Student: The target is an antibiotic biosynthesis monooxygenase from Chloroflexota: MEVVMYIFQVHHYIKPESVEAYKSATLENALKTRLEPGVLRFEFFQDTADPTHFSLFEVYADMAARDAHLETEHFLKWKDVYLATQARKGEGHEFIAIYPEEGEWKKV

The starting binder is a nanobody: EVQLVESGGGLVQPGRSLTLSCAASGFTVGNSPMGWYRQAPGKQRELVAAIEGSLTAYADSVKGRFTISRDNAKNSIYLQMNSLRPEDTALYYCAAVNRPLGRNYWGQGTQVTVSS

In silico complex, binder last:
């Protein structure tokens, strides 16, 4: 009946000397990404105990919105920077919404 | 009803400047994600500039020439376009994102034509 929301949390581990370059690129990408149709949340966090560890929390209205994001120029530019700055492979996990329910996330 | 109304477009010579305005109604600009897109004939719509809170971002093609700004008292955003080039010719749209839906609201657009 309804298109399923895509929820993704990722953890990135960044070379100490590249932290500022990674943060700058990710802030620019986040700002542009939040203007994309169907991007409900795009939030960027740094670990208080480990300044080289970051997390992004991403919520898309549907998979089509997420697929469109991966094709944007700002995502592709950001990806090049991320791959150059990562200290090791990141971790990603997909989620479903239990609370608040999907309908609350999509309210106008 | 949310409305975004662009103004300030026109025909200008290369190297000149224009300021675009986008007045919002039915929606408080505040710190919400807003921006400017443009679409030239036969091309895809591209993001030109974005503003959210104190942060701004620009397309590489306009960095150093264009500046986005917000005036909450006038419930408006602006695009200052300096050193205009023929390739900046496009229909410019104001956009805002309505959370949590992630839905963009668009104006009707204002035409900018840069011609020698």
């Amino acid at each position: 009946m309804e298109v399923v929301m895509y929820i993704f949390q990722v953890h990135h581990y960044i070379k100490p000397e590249s932290v500022e370059a990674y943060k700058s690129a990710t802030l620019e990408n986040a700002l542009k990404t939040r203007l994309e149709p169907g991007v409900l949340r795009f939030e960027f966090f740094q670990d208080t105990a480990d300044p080289t560890h970051f997390s992004l929390f991403e919520v898309y209205a549907d998979m089509a919105a997420r697929d469109a994001h991966l094709e944007t120029e700002h995502f592709l530019k950001w990806k090049d920077v991320y791959l150059a700055t990562q200290a090791r492979k990141g971790e990603g996990h997909e989620f479903i919404a239990i609370y608040p329910e999907e309908g609350e996330w999509k309210k106008v | 009803e949310v409305q975004l109304v662009e103004s300030g477009g026109g025909l200008v010579q290369p190297g000149r400047s224009l300021t675009l305005s986008c007045a919002a109604s039915g929606f408080t600009v505040g710190n919400s994600p807003m921006g400017w897109y443009r679409q030239a004939p036969g091309k895809q719509r591209e993001l030109v500039a974005a503003i959210e809170g104190s942060l701004t971002a620009y397309a590489d093609s306009v960095k150093g020439r264009f500046t986005i700004s917000r005036d909450n008292a006038k419930n408006s955003i602006y695009l200052q376009m300096n050193s205009l080039r023929p390739e900046d010719t496009a229909l410019y749209y104001c956009a805002a994102v309505n959370r949590p839906l992630g839905r963009n609201y668009w104006g009707q657009g204002t035409q900018v034509t840069v011609s020698s």

Where do they meet?

Tutor: Mainly at a target helix bearing Leu31, Lys32, Arg34 and Leu35, which offers hydrophobic surface among positive charges. The nanobody uses all three CDR loops and some framework, numbered here sequentially rather than by an antibody scheme. All structures and binding changes we discuss are computed predictions, not observations.

Student: What comes of isoleucine in place of both Leu55 and Ala57, in CDR2?

Tutor: The modelled interface deteriorates sharply. In the parent, meaning the best design so far, Ala57 rests against target Leu31 and Lys32, while Leu55 grazes target Leu27 and Leu31. The variant cannot be placed reliably. A branched side chain may crowd position 57, but neither substitution is tested alone.

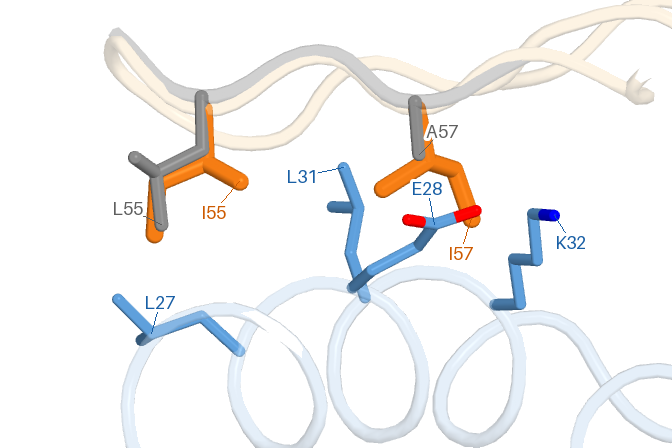
Isoleucine in place of Leu55 and Ala57, overlaid on the parent's pose, with old side chains gray, new ones orange, and target Leu27, Glu28, Leu31 and Lys32 blue. Throughout, dashed lines are the polar contacts of just the one model drawn; the text counts only contacts that most of the models share.

Student: And leucine in place of both Ile51 in CDR2 and Arg99 in CDR3?

Tutor: That scores below the parent. Ile51 hardly reaches target Leu31, and Arg99 sits near the similarly charged target Arg34. Removing that repulsion sounds helpful, but no dependable binding arrangement emerges, so contacts cannot explain the loss.

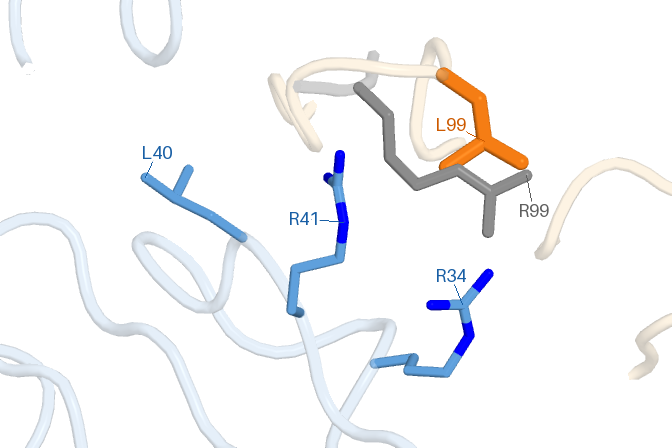
Leucine in place of Arg99, with target Arg34, Leu40 and Arg41.

Student: What about lysine in place of Val97, in CDR3?

Tutor: The modelled interaction gets stronger, and this becomes the parent. Valine lies against target Leu35; lysine lies along target Arg34 and hydrogen-bonds to the backbone of target Val39. Its long reach and terminal amine probably suit an exposed carbonyl. Binder Tyr37 also gains contacts with target Leu35 and Glu36.

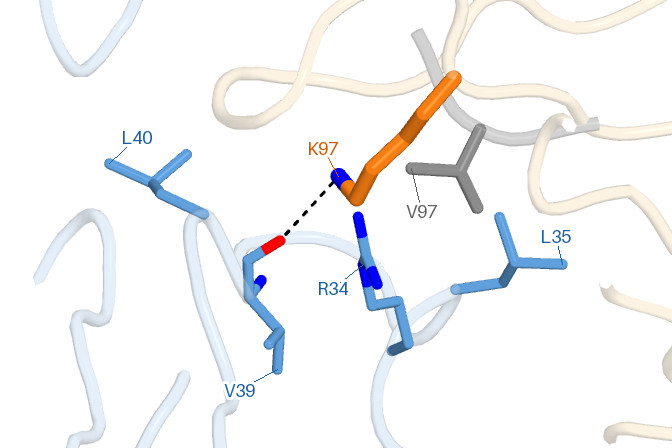
Lysine in place of Val97, with target Arg34, Leu35, Val39 and Leu40.

Student: Suppose we put arginine in place of Glu52 in CDR2, and asparagine in place of Tyr105 in CDR3?

Tutor: This step scores far below the parent, with no trustworthy placement. Glu52 forms a salt bridge with target Arg34, and Tyr105 touches target Val108. Reversing the charge plausibly turns attraction into repulsion, though losing the aromatic ring may also matter.

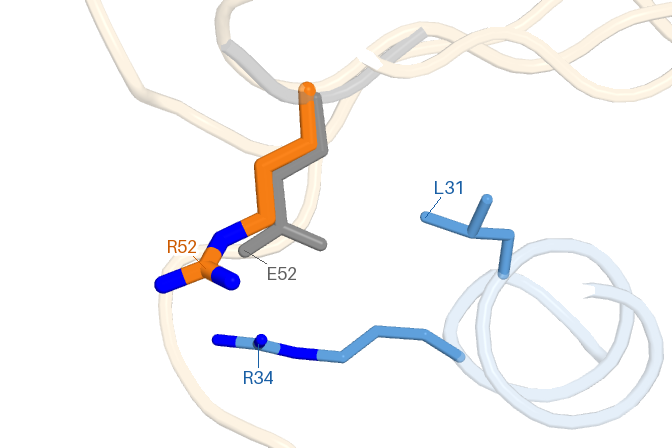
Arginine in place of Glu52, overlaid on the parent's pose, with target Leu31 and Arg34.

Student: How about alanine in place of Pro100 and glutamine in place of Asn104, both in CDR3?

Tutor: The modelled interface improves, and both are kept. Pro100's backbone hydrogen bond to target Arg34 goes, and alanine has no lasting contact. Glutamine, like asparagine, touches target Leu35 and bonds to its backbone. Meanwhile binder Ala95 meets that leucine, and Lys97 adds a bond to the backbone of target Glu36. The loop may settle better, but neither substitution can take sole credit.

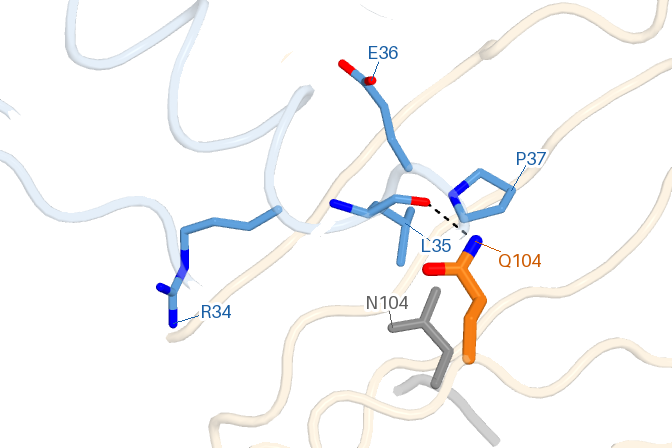
Glutamine in place of Asn104, with target Arg34, Leu35, Glu36 and Pro37.

Student: What does arginine in place of Leu101 do in that loop?

Tutor: It scores about level with the parent, so leucine stays. Leucine only brushes the target's tail, whereas arginine contacts target Lys107 and Val108 and hydrogen-bonds to the latter's backbone. The added contacts bring no clear predicted benefit.

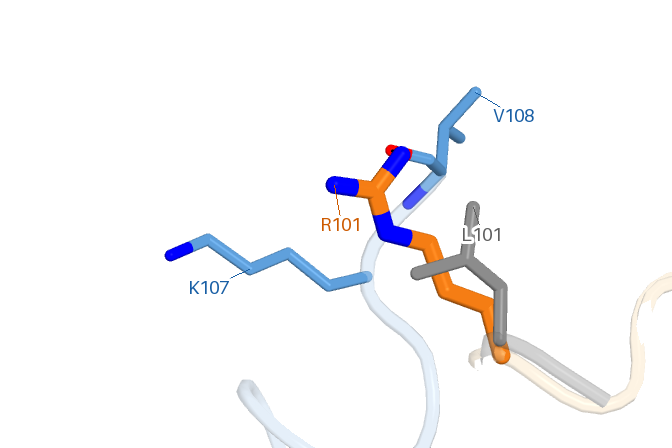
Arginine in place of Leu101, with target Lys107 and Val108.

Student: And glutamate in place of Ala59 in CDR2, with tryptophan in place of Ala96 in CDR3?

Tutor: The modelled interaction gets much weaker. The alanines lightly touch target Lys32 and Leu35, respectively. Glutamate brings its charge near target Glu73, tryptophan finds no stable partner, and binder Tyr37 loses its hold on target Leu35. Repulsion, bulk or both could be responsible.

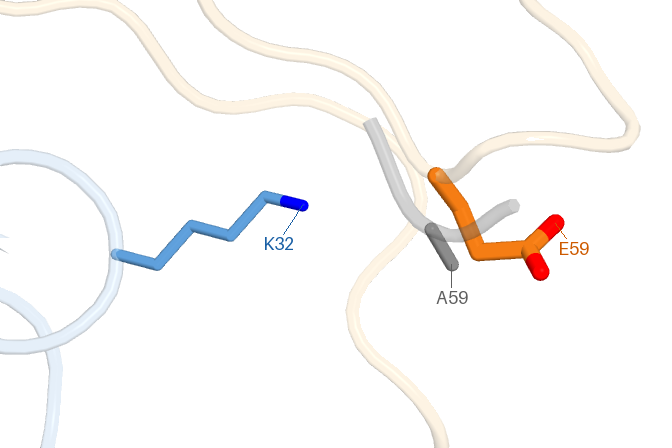
Glutamate in place of Ala59, with target Lys32.

Student: What happens with phenylalanine in place of Arg99, in CDR3?

Tutor: It scores above the parent and is carried forward. Arginine has no consistent target contact by now, while the ring packs against target Arg34 and Leu40. A flat, uncharged surface presumably suits their hydrocarbon portions. Binder Leu101 also gains packing and a backbone hydrogen bond with target Lys107. The earlier leucine at 99 may have lacked the shape, or suffered from its companion substitution.

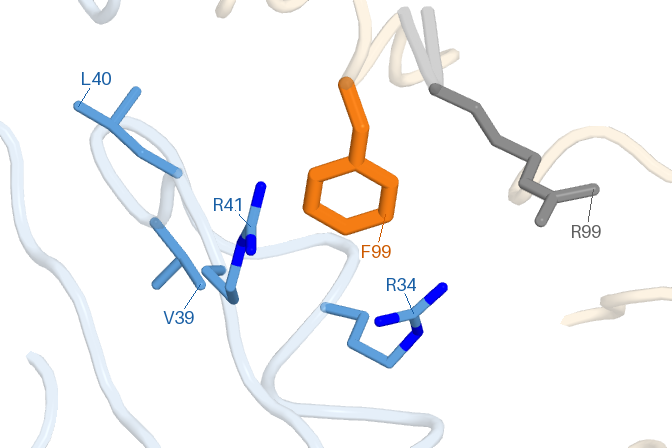
Phenylalanine in place of Arg99, with target Arg34, Val39, Leu40 and Arg41.

Student: And phenylalanine in place of Gly35, in CDR1?

Tutor: The modelled interface deteriorates greatly. The binder's glycine just reaches target Leu35, and with phenylalanine no reliable complex is predicted. There is probably too little room for a ring.

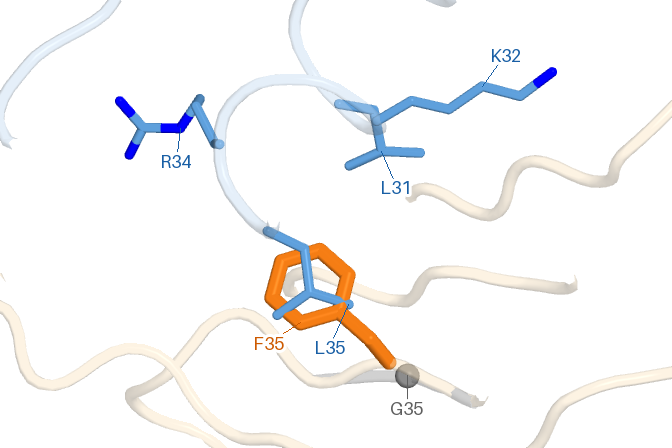
Phenylalanine in place of binder Gly35, overlaid on the parent's pose, with target Leu31, Lys32, Arg34 and Leu35.

Student: What of leucine in place of Gly35, together with glycine in place of Tyr58 in CDR2?

Tutor: The pair scores far below the parent, and its placement is uncertain. Leucine may crowd target Leu35, while glycine could loosen the backbone through which Tyr58 bonds to target Lys32. This step cannot separate those effects.

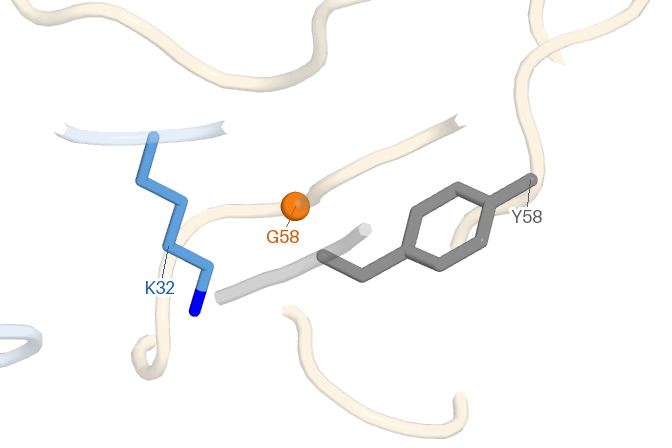
Glycine in place of Tyr58, with target Lys32.

Student: Then isoleucine in place of Tyr58, alone?

Tutor: The modelled interaction is essentially unchanged, and tyrosine stays. The hydrogen bond to target Lys32 survives. Since it comes from the binder's backbone, the aromatic ring seems dispensable.

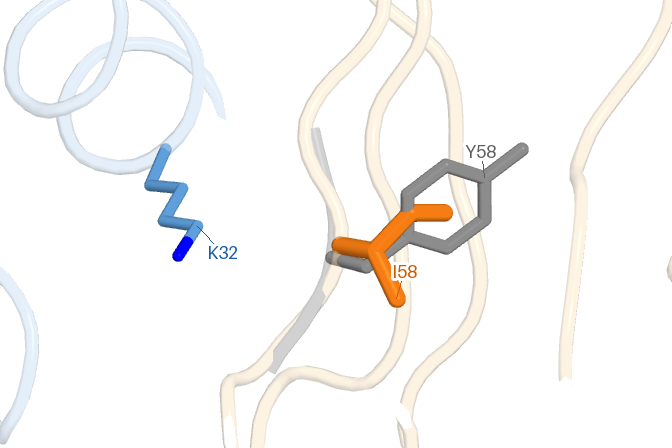
Isoleucine in place of Tyr58, with target Lys32.

Student: How does tryptophan in place of Leu101 fare, in CDR3?

Tutor: The modelled interaction gets weaker. Leucine touches target Lys107 and pairs with it backbone to backbone. Tryptophan spreads across target Glu104 through Val108 and still bonds to the Lys107 backbone. These contacts do not explain the decline, but they show that touching more residues is no guarantee.

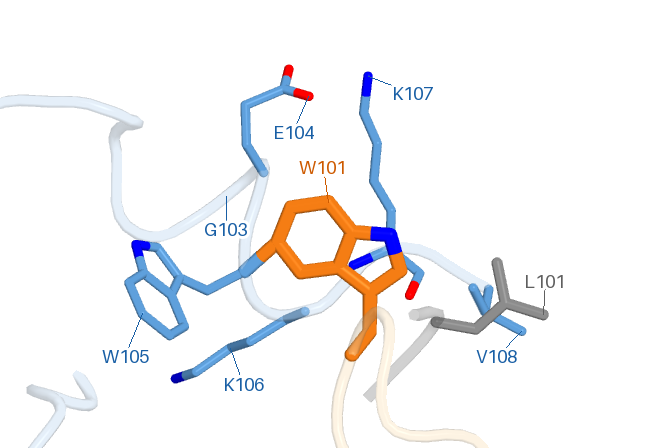
Tryptophan in place of Leu101, with target Gly103 through Val108.

Student: And arginine in place of Leu55, in CDR2?

Tutor: It scores roughly the same, so the parent stands. Leucine contacts target Leu31; arginine keeps that contact and adds target Leu27. Its hydrocarbon stem can apparently do leucine's job.

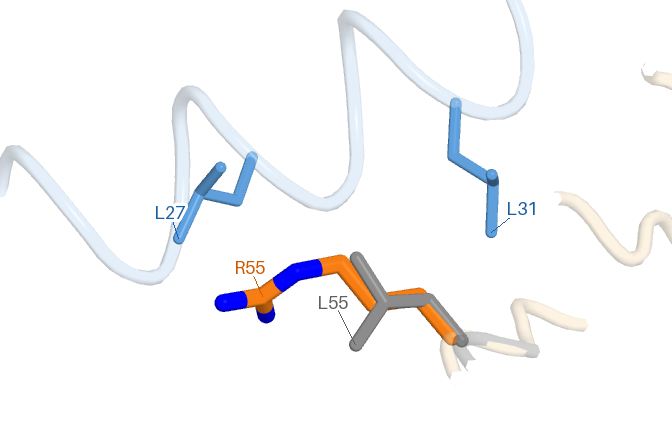
Arginine in place of Leu55, with target Leu27 and Leu31.

Student: What about leucine in place of Ile51 in CDR2, with isoleucine in place of Gln104 in CDR3?

Tutor: The modelled interface deteriorates badly. Position 51 still only skims target Leu31. Isoleucine at 104 touches target Leu35, Glu36 and Pro37 but lacks glutamine's hydrogen bond to the Leu35 backbone. Binder Leu101 also loses its bond to target Lys107. Losing the amide is a plausible cause, although leucine at 51 appears in two losing pairs and cannot be cleared.

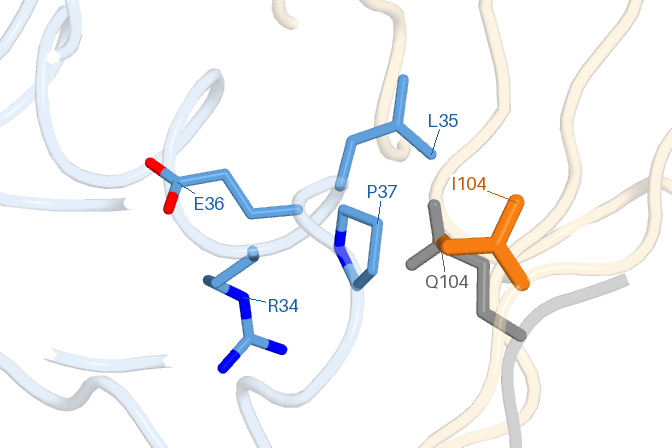
Isoleucine in place of Gln104, with target Arg34, Leu35, Glu36 and Pro37.

Student: Suppose CDR3 gets valine in place of Lys97 and arginine in place of Phe99, its original residues?

Tutor: The modelled interaction becomes far weaker. Valine returns to target Leu35, giving up lysine's bonds to the backbone of target Glu36 and Val39. Arginine trades the ring's packing for a positive charge beside target Arg34. This agrees with the separate gains from Lys97 and Phe99.

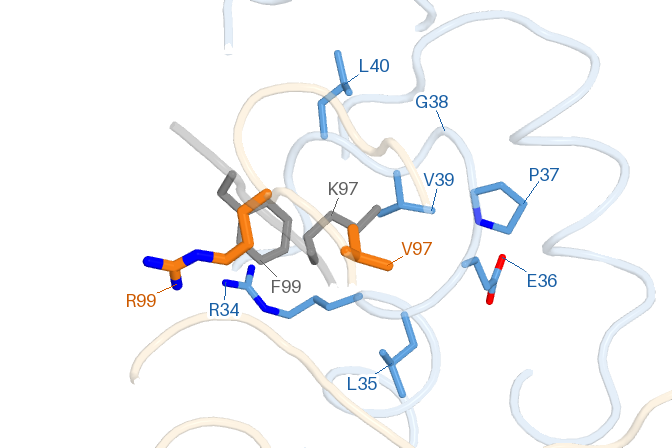
Valine in place of Lys97 and arginine in place of Phe99, with target Arg34 through Leu40.

Student: And alanine in place of Gly35, in CDR1?

Tutor: That scores far below the parent. Alanine makes fuller contact with target Leu35 than glycine does, but binder Tyr37 and Ala95 both lose that leucine. Even a methyl group seems to displace it, which fits the results with larger side chains here.

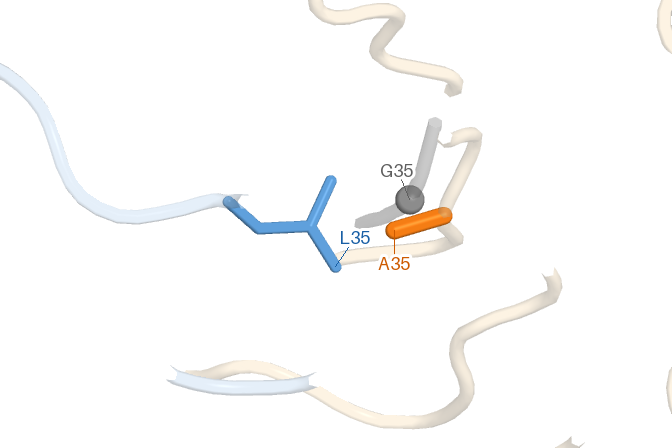
Alanine in place of binder Gly35, with target Leu35.

Student: Which design comes out best overall?

Tutor: The one with lysine in place of Val97, phenylalanine in place of Arg99, alanine in place of Pro100 and glutamine in place of Asn104. It scores far above the start, with a confidently predicted interface: EVQLVESGGGLVQPGRSLTLSCAASGFTVGNSPMGWYRQAPGKQRELVAAIEGSLTAYADSVKGRFTISRDNAKNSIYLQMNSLRPEDTALYYCAAKNFALGRQYWGQGTQVTVSS

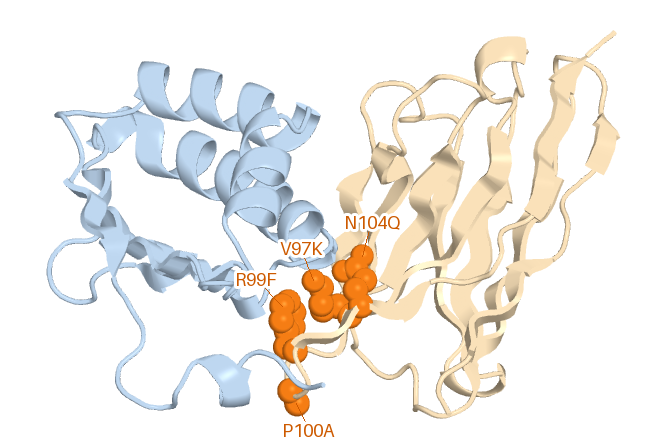
The whole final complex, with the target pale blue, the binder pale orange and side chains that differ from the start as orange spheres.

Student: So what does this target want from a binder?

Tutor: The predictions favor surrounding target Leu35 with binder Tyr37, Ala95 and Gln104, with Gly35 leaving room. They favor hydrogen-bond donors for the nearby target backbone, namely lysine at 97 and probably an amide at 104, and an aromatic ring at 99 against target Arg34 and Leu40. Less certainly, since the evidence comes from paired substitutions, they favor an acidic residue at 52 facing target Arg34 and small residues at 57, 59 and 96.

Binder positions 55 and 58 tolerate some change, while extra contacts from 101 bring no predicted gain. The predictions argue against enlarging Gly35, putting tryptophan at 101, or placing like charges beside target Arg34 and, possibly, Glu73.